# Shaping an antibody Fv against HI_0487

A tryptophan on a helix near the N-terminus marks the site on HI_0487, an uncharacterized protein from *Haemophilus influenzae*. The surface is mostly helical and mixes hydrophobic patches with arginines and glutamates.

Target sequence: MRLFKQLERWKIRRQINQSIIDVIFRLRDRLAHYWQADVNTPQVDFMLLHIACSLGRIERGGCVSSLYSEMLEEMQSAVIFPQVLAIHQDLLKLMPFSIPEAEQTYFLANIHSLVLEQKQLKPLK

Starting Fv: VH: QVQLVQSGAEVKKPGASVKVSCKASGYTSTPRGMHWVRQAPGQGLEWMGYISMQRSKPKYNEKFKGKATMTSDTSASTAYMELSSLRSDDTAVYYCARGLGPFLGQLKYWGQGTTVTVSS VL: DIVMTQSPSTLSASVGDRVTITCKASQSGVFFPAWYQQKPGKAPKLLISDIFLEMSGVPSRFSGSGSGTEFTLTISSLQPDDFATYFCQQSRSGQATFGQGTKLEIK

Modelled complex:
């Protein structure tokens, strides 16, 4: 699987650790089985890899600046934003440490893209 | 697969204007922002701005305010960039590009480029 | 405004060489440093996003690293297809800022 091979390469390079890899697969499982997403897509692979990069950066004490305010406002005003936020809040519970608000804006952007691609993701009842 | 197809090369005289089009195809979601990047002959890449196609709201690099006008036609999945009062130093290849996802500026998808030549 | 400064501007190397291109940002807090490859007459190709996130289909000999204001692109064993111009980029606050480019030439 491309996702696994890429994460292992980053672990070998010491860019992430095994704890982060474990979280990524728990996120993937949560998306697949609770939110009923198709997780066998390049878009989900990229989203999960992007989250892995973010977790590695945060663990090393780094943080990015938040999404540009006009883009953030556009995302927050979208009809789908309540669904995007619900998925985001659920996935945050699986994170290994506190995620800075600035980093969370990019998690939201990735989830926004997922909801657009896989229309109206719904939790398993 | 996302594809970006741009209008053909243009040869213009100084003082004229030109409008470059960029048609997006192959994505399944509502069109998102489009970036414009120029490259003068033998030079590097220079970001010109971004337009939100849904809101038709541009954000310009300050250097290009007054020179470039970015618009969109969401129903046609097409972005436009117009250059006014052309000068010889506007000669360049102009690319449209789309990010990895909405609101992301890493440019994964690129048009083929439109060469604009300004000569007397 | 953030300025991205690449070094070197031109690099001569042979097939099989290990090559490193450096990009410095003028300010800290640079977002999602990315690397692009461009061949003559072609649009740029995104190779690496978010410092070390390699795009699908990019050969494993390409790797990125860095922190703070300094970021690197490494090609571990040059192949003939790798001779091109390379650009770094940052996208803080939705603005894309490119480095001036590094031309990688055959020695």
């Amino acid at each position: 699987m491309r996702l696994f091979k890429q994460l292992e390469r980053w672990k070998i390079r010491r860019q992430i650790n095994q704890s982060i890899i474990d979280v990524i697969f728990r996120l993937r499982d949560r998306l697949a089985h609770y939110w009923q997403a198709d997780v066998n897509t390049p878009q989900v692979d990229f989203m999960l890899l992007h989250i892995a990069c973010s977790l590695g950066r945060i663990e090393r004490g780094g943080c990015v600046s938040s999404l540009y305010s006009e883009m953030l406002e556009e995302m927050q005003s979208a009809v789908i934003f309540p669904q995007v936020l619900a998925i985001h809040q659920d996935l945050l519970k699986l994170m290994p440490f506190s995620i800075p608000e600035a980093e969370q804006t990019y998690f939201l952007a990735n989830i926004h893209s997922l909801v657009l691609e896989q229309k109206q993701l719904k939790p398993l009842k | 697969q996302v594809q970006l197809v741009q209008s053909g090369a243009e040869v213009k005289k100084p003082g004229a204007s030109v409008k470059v089009s960029c048609k997006a195809s192959g994505y399944t979601s509502t069109p998102r922002g489009m970036h414009w990047v120029r490259q003068a002959p033998g030079q590097g890449l220079e970001w010109m701005g971004y337009i939100s196609m849904q809101r038709s709201k541009p954000k310009y690099n300050e250097k290009f305010k007054g020179k470039a006008t970015m618009t969109s036609d969401t129903s046609a999945s097409t972005a436009y960039m117009e250059l006014s009062s052309l000068r010889s130093d506007d000669t360049a290849v102009y690319y449209c590009a789309r990010g990895l996802g909405p609101f992301l500026g890493q440019l994964k998808y690129w048009g083929q480029g439109t060469t604009v030549t300004v000569s007397s | 405004d953030i300025v991205m400064t690449q070094s070197p501007s031109t690099l001569s190397a042979s097939v099989g060489d290990r090559v490193t291109i450096t990009c410095k940002a003028s300010q800290s807090g640079v977002f999602f440093p990315a690397w692009y490859q461009q061949k003559p007459g072609k649009a740029p190709k995104l190779l690496i996003s978010d410092i070390f996130l390699e795009m699908s289909g990019v050969p494993s000999r390409f790797s990125g690293s860095g922190s703070g204001t300094e970021f690197t692109l490494t090609i571990s064993s040059l192949q003939p297809d790798d001779f091109a111009t390379y650009f770094c980029q940052q996208s803080r606050s939705g603005q894309a800022t490119f480095g001036q480019g590094t031309k990688l030439e055959i020695k």

All structures are computer models, and every effect on binding is predicted from them rather than measured. H: and L: mark the binder's heavy and light chains, and target residues have no prefix. Numbering runs sequentially along each chain, without an antibody scheme.

Initially, CDR-L2 covers W10, F46, L49 and C53, while CDR-L1 lies against V64 and Y106. CDR-H3 reaches M71, A109 and H112, and CDR-H2 meets Y68 and E74. Each step modifies the current lead, the best design so far.

## The light-chain loops and CDR-H3

Step 1 combines L:F31T, L:L53V, L:E54D and L:R92Q, and predicted binding is weaker. The Fv shifts, and the shorter L:V53 keeps F46 and L49 but loses W10 and C53. L:D54 pairs with R2 instead of R9 and R13, L:T31 retains only V64, and L:Q92 leaves S65. Reduced hydrophobic coverage is a plausible cause.

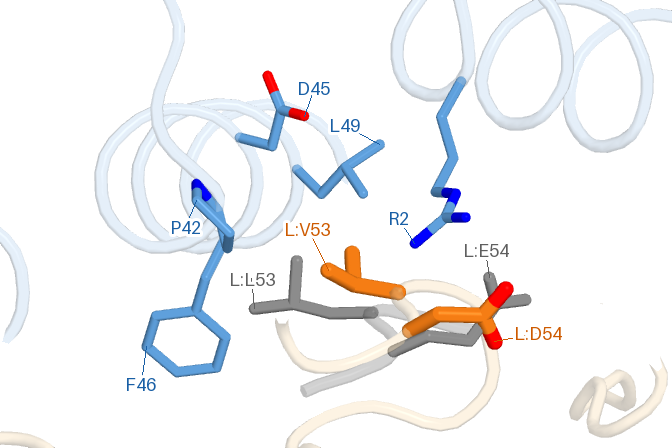
L:L53V and L:E54D near R2, F46 and L49, with the old binder laid onto the new pose, old side chains gray, new ones orange and target residues blue. Each close-up shows one of several predicted models, with close polar atoms joined by dashes; the text follows the consensus of the predictions, so the two can differ.

Step 2, with H:K57E, H:P102Q, L:D50W and L:E54V, is predicted to be severely damaging. No reliable binding arrangement emerges, so the new contacts are unknown. Removing the CDR-L2 carboxylates that pair with R57, R9 and R13 may contribute, as may replacing the proline against S113.

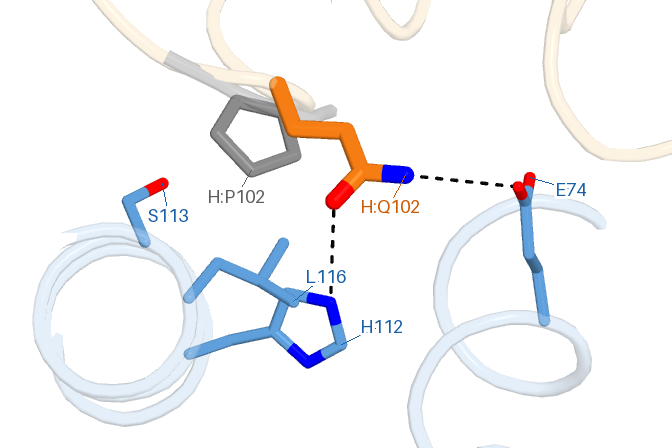
H:P102Q with E74, H112, S113 and L116.

In step 3, H:P102V and L:V30Y leave predicted binding essentially unchanged. The valine adds H112 to the proline's S113 contact, and the tyrosine engages S65. H:F103 loses E74 and H112, perhaps offsetting these gains. The starting Fv remains the current lead.

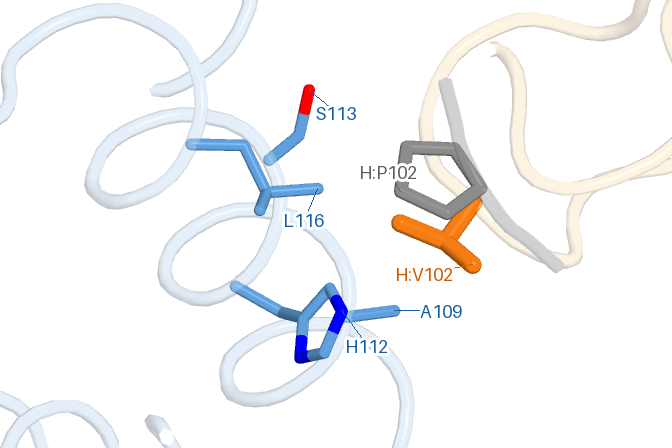
H:P102V beside A109, H112, S113 and L116.

Step 4 makes the single change L:L53I, which greatly outperforms the start in silico and becomes the current lead. Isoleucine keeps leucine's contacts with W10, F46, L49 and C53 and adds H50. The two side chains are equal in size, so branching nearer the backbone probably fits this patch better. Nearby, L:D50 gains a hydrogen bond to H50, although the loop's salt bridges to R57 and R13 disappear.

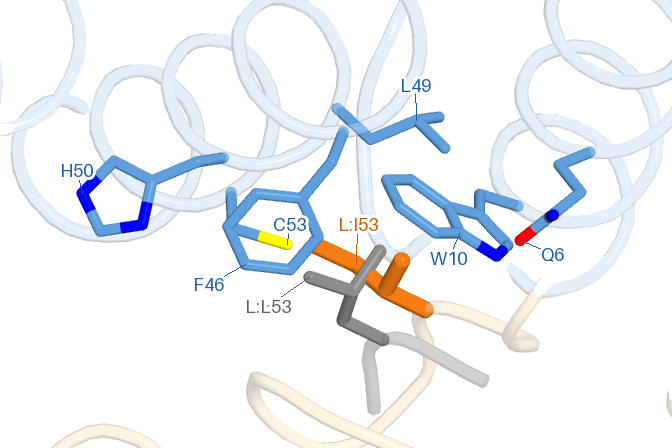
L:L53I among Q6, W10, F46, L49, H50 and C53.

## Around E74 and Y106

With H:S29M, H:S52N, H:L104T and L:F32H in step 5, predicted binding is much weaker. The Fv repositions, and although H:N52 preserves the hydrogen bond to E74, H:M29 loses L116, H:T104 loses A109, and L:H32 loses H50 and Y106. The more polar threonine and histidine may be poor substitutes for hydrophobic packing.

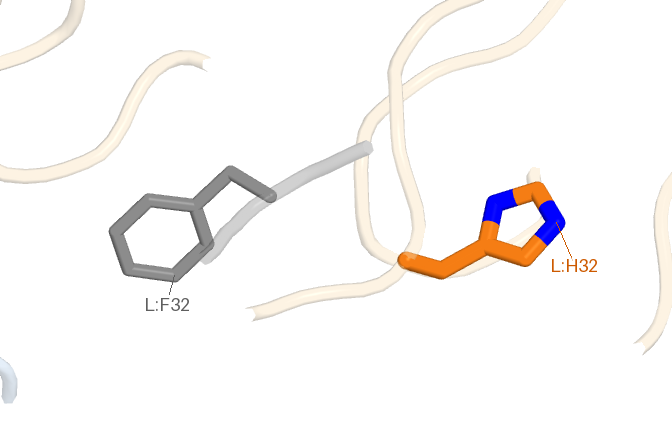
L:F32H, with the old binder laid onto the new pose and no target residue near enough to draw.

Step 6 introduces H:Y50V, H:S52N, H:L104H and L:F32M and underperforms in silico. H:V50 no longer reaches M71, and L:M32 trades H50 for V64 while keeping Y106. H:N52 still bonds to E74, and H:H104 adds a hydrogen bond to N110, which may not repay the lost aromatic packing.

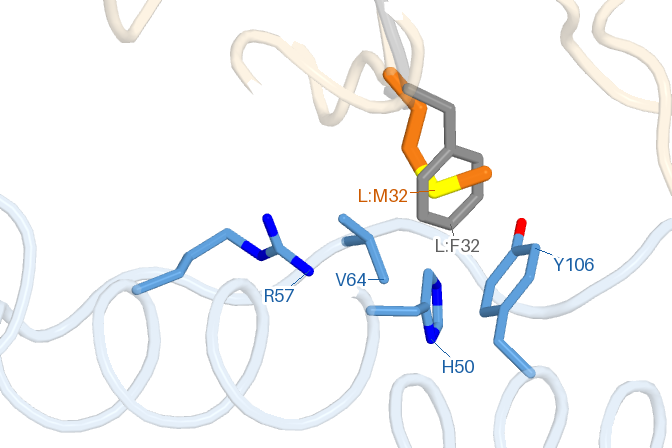
L:F32M with H50, R57, V64 and Y106.

H:S52R alone, in step 7, is predicted to be damaging. Arginine replaces serine's hydrogen bond to E74 with a salt bridge, but neighbouring H:R55 loses its contacts with E74 and S77. A bulky cation seems to disturb CDR-H2 despite complementing the target's charge.

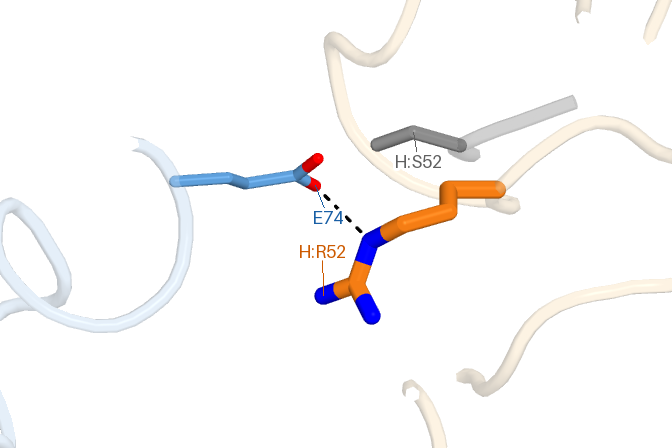
H:S52R beside E74.

## Around W10 and F46

Step 8 brings together H:P102V, L:F32M, L:E54W and L:S93L, and it underperforms by a wide margin in silico. Tryptophan lies against Q6, R9 and R13 but cannot keep the R9 salt bridge. L:M32 leaves H50 and Y106 for C53 and R57, L:L93 loses the hydrogen bond to the S66 backbone, and H:V102 exchanges L116 for S113. L:I53 also loses C53, so the damage may have several sources.

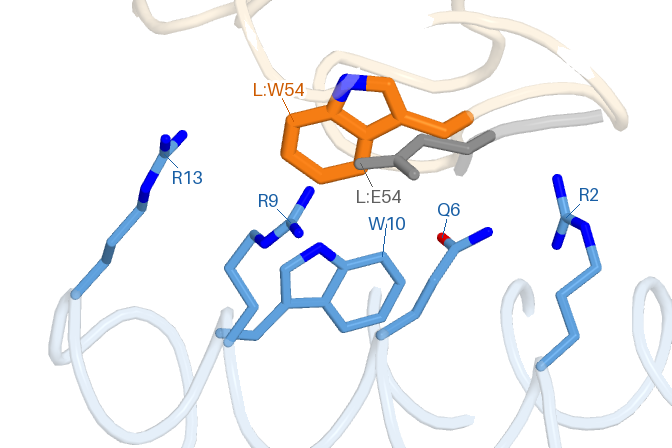
L:E54W with R2, Q6, R9, W10 and R13.

After H:Q106S in step 9, predicted binding is weaker. This CDR-H3 glutamine only grazes F46, and serine makes no lasting contact. The local contacts do little to explain the result.

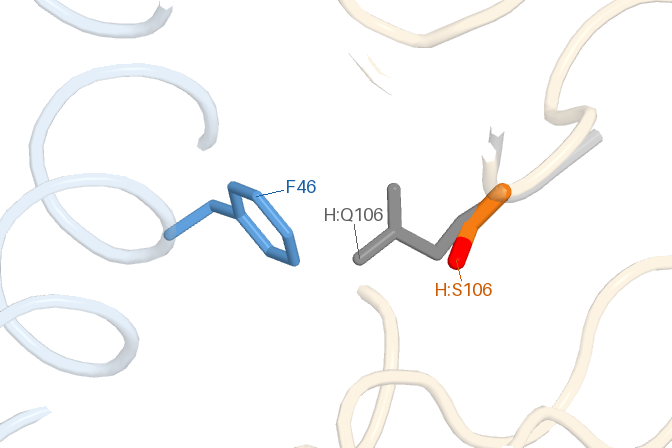
H:Q106S near F46.

Step 10 pairs L:F32E with L:F52S and is predicted to be damaging. Serine gives up W10, Q15 and C53, while glutamate loses H50 and Y106. The Fv moves, and L:I53 separates from F46 and H50, suggesting that one or both phenylalanines help seat the light chain.

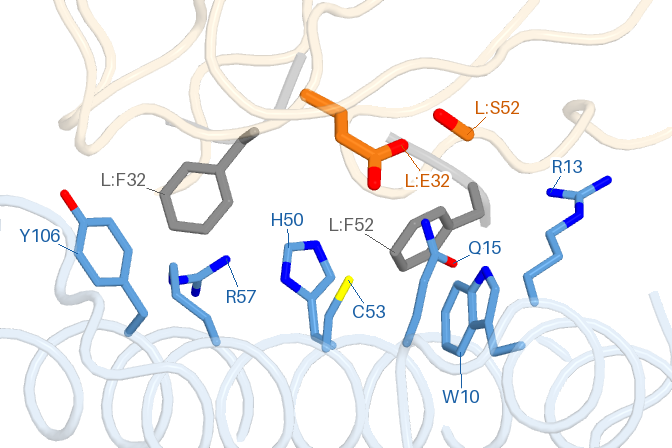
L:F52S and L:F32E with W10, Q15, H50, C53 and Y106.

In step 11, L:E54L and L:S93N make predicted binding slightly stronger, and both enter the current lead. Leucine gives up the R9 salt bridge but meets M1 and keeps the backbone hydrogen bond to Q6. In CDR-L3, asparagine retains only Y68. A new backbone hydrogen bond from framework residue L:S60 to R9 may help compensate for the missing charge.

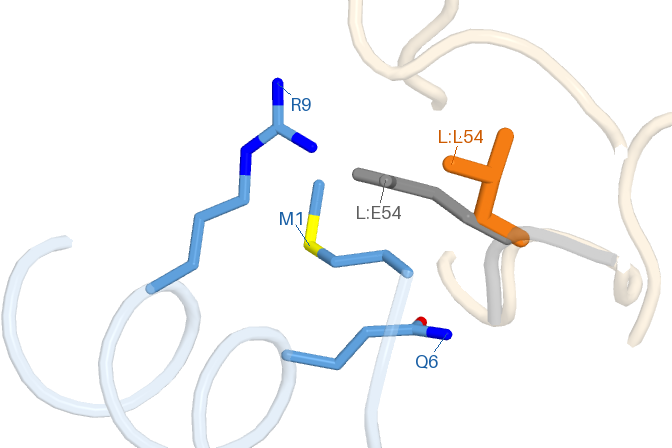
L:E54L beside M1, Q6 and R9.

## The H112 helix and the S65 loop

Step 12, comprising H:P102T, H:F103T, L:F31N and L:S49I, is predicted to be tolerated, with no clear gain, and is not carried forward. H:T102 only brushes the target, H:T103 loses M71, E74, M75 and H112, and L:I49 loses F46. Hydrogen bonds from L:N31 to Y106 and the S65 backbone may balance the reduced packing.

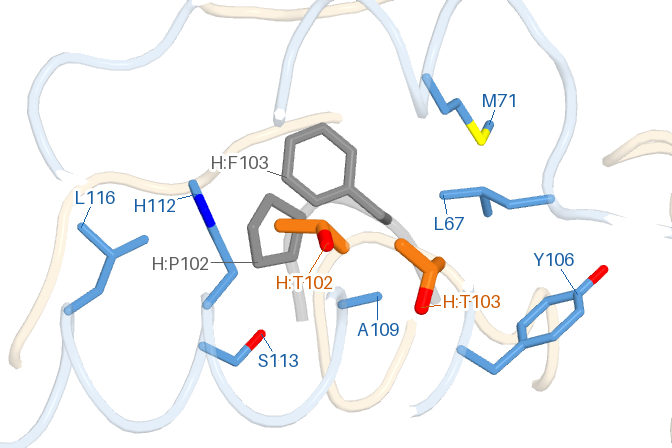
H:F103T and H:P102T with L67, M71, A109, H112 and S113.

For H:R32Y, H:K57R, H:L104G and L:F52I in step 13, predicted binding is about the same, and the current lead stands. L:I52 keeps W10 and Q15 and adds C53, suggesting that an aliphatic group can stand in for the ring. H:Y32 trades L116 for hydrogen bonds to S113 and E117. Meanwhile, H:R57 loses the E70 salt bridge, and H:G104 gives up A109 and N110.

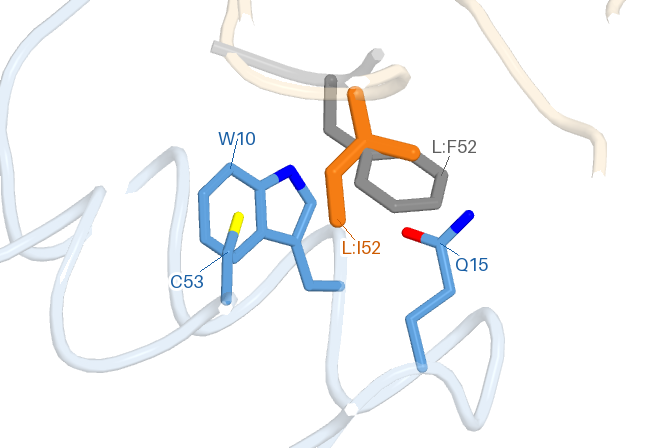
L:F52I with W10, Q15 and C53.

Step 14 applies L:F31D and L:Q95P and underperforms in silico. Where phenylalanine skims S65, aspartate forms salt bridges with R57 and R60, and the CDR-L3 proline lightly meets Y68. The Fv shifts, and H:R32 and H:P102 both lose L116, which may outweigh the new charge pairs.

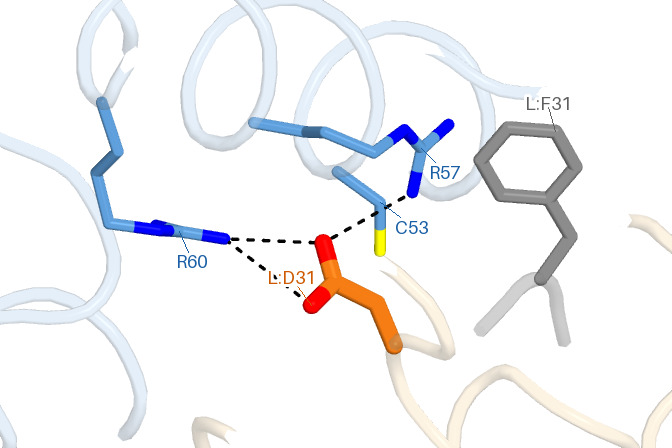
L:F31D with C53, R57 and R60, the old binder laid onto the new pose.

Step 15 combines H:P31D, H:P102V, L:V30Y and L:F31D, a set that is predicted to be advantageous and is kept. Here L:D31 rests against V64 and hydrogen-bonds to both the side chain and backbone of S65, while L:D50 regains R57. H:V102 contacts A109 in place of H112 and L116, and neither H:D31 nor L:Y30 steadily touches the target. The polar fit to S65 may help, but no change is isolated, and the same aspartate finds different partners in step 14.

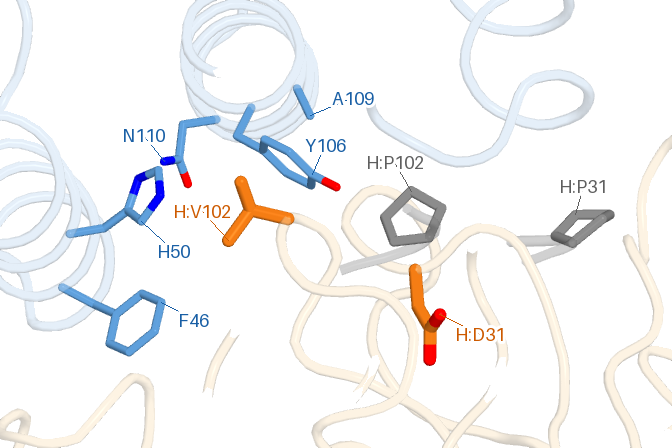
H:P102V and H:P31D with F46, H50, Y106, A109 and N110, the old binder laid onto the new pose.

## The whole interface

The step 15 design is the best overall, with far stronger predicted binding than the start and a confidently modelled interface. It carries H:P31D, H:P102V, L:V30Y, L:F31D, L:L53I, L:E54L and L:S93N.

Final Fv: VH: QVQLVQSGAEVKKPGASVKVSCKASGYTSTDRGMHWVRQAPGQGLEWMGYISMQRSKPKYNEKFKGKATMTSDTSASTAYMELSSLRSDDTAVYYCARGLGVFLGQLKYWGQGTTVTVSS VL: DIVMTQSPSTLSASVGDRVTITCKASQSGYDFPAWYQQKPGKAPKLLISDIFILMSGVPSRFSGSGSGTEFTLTISSLQPDDFATYFCQQSRNGQATFGQGTKLEIK

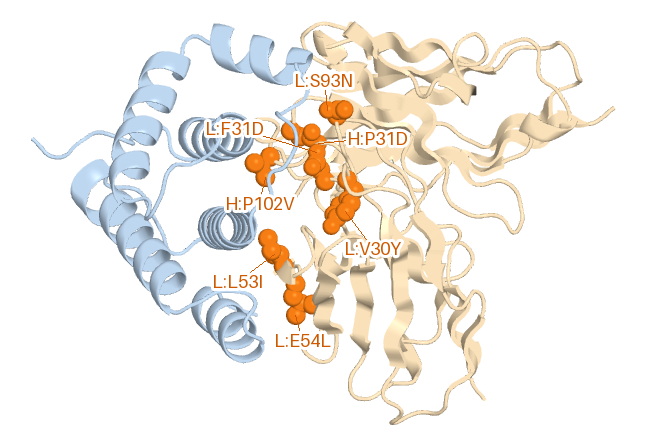
The final complex, with the target pale blue, the binder pale orange and side chains that differ from the start as orange spheres.

Above all, the predictions favor isoleucine at L:53, set against W10, F46, L49, H50 and C53. They also favor a sizeable hydrophobic residue at L:52 against W10 and phenylalanine at L:32 against Y106. Every variant replacing L:F32 underperforms in silico, although each carries other changes too.

At the polar margins, the favored arrangement has a small serine at H:52 bonding to E74, with H:R55 and H:K57 facing E70 and E73. A short hydrogen-bonding side chain at L:31 can suit S65, depending on the accompanying changes. L:54 accepts leucine, and H:102 and H:103 allow some variation.

The predictions argue against arginine at H:52, serine at H:106, and stripping hydrophobic bulk from L:32 and L:52 together. They favor preserving the fit of neighbouring residues over adding a salt bridge that displaces them.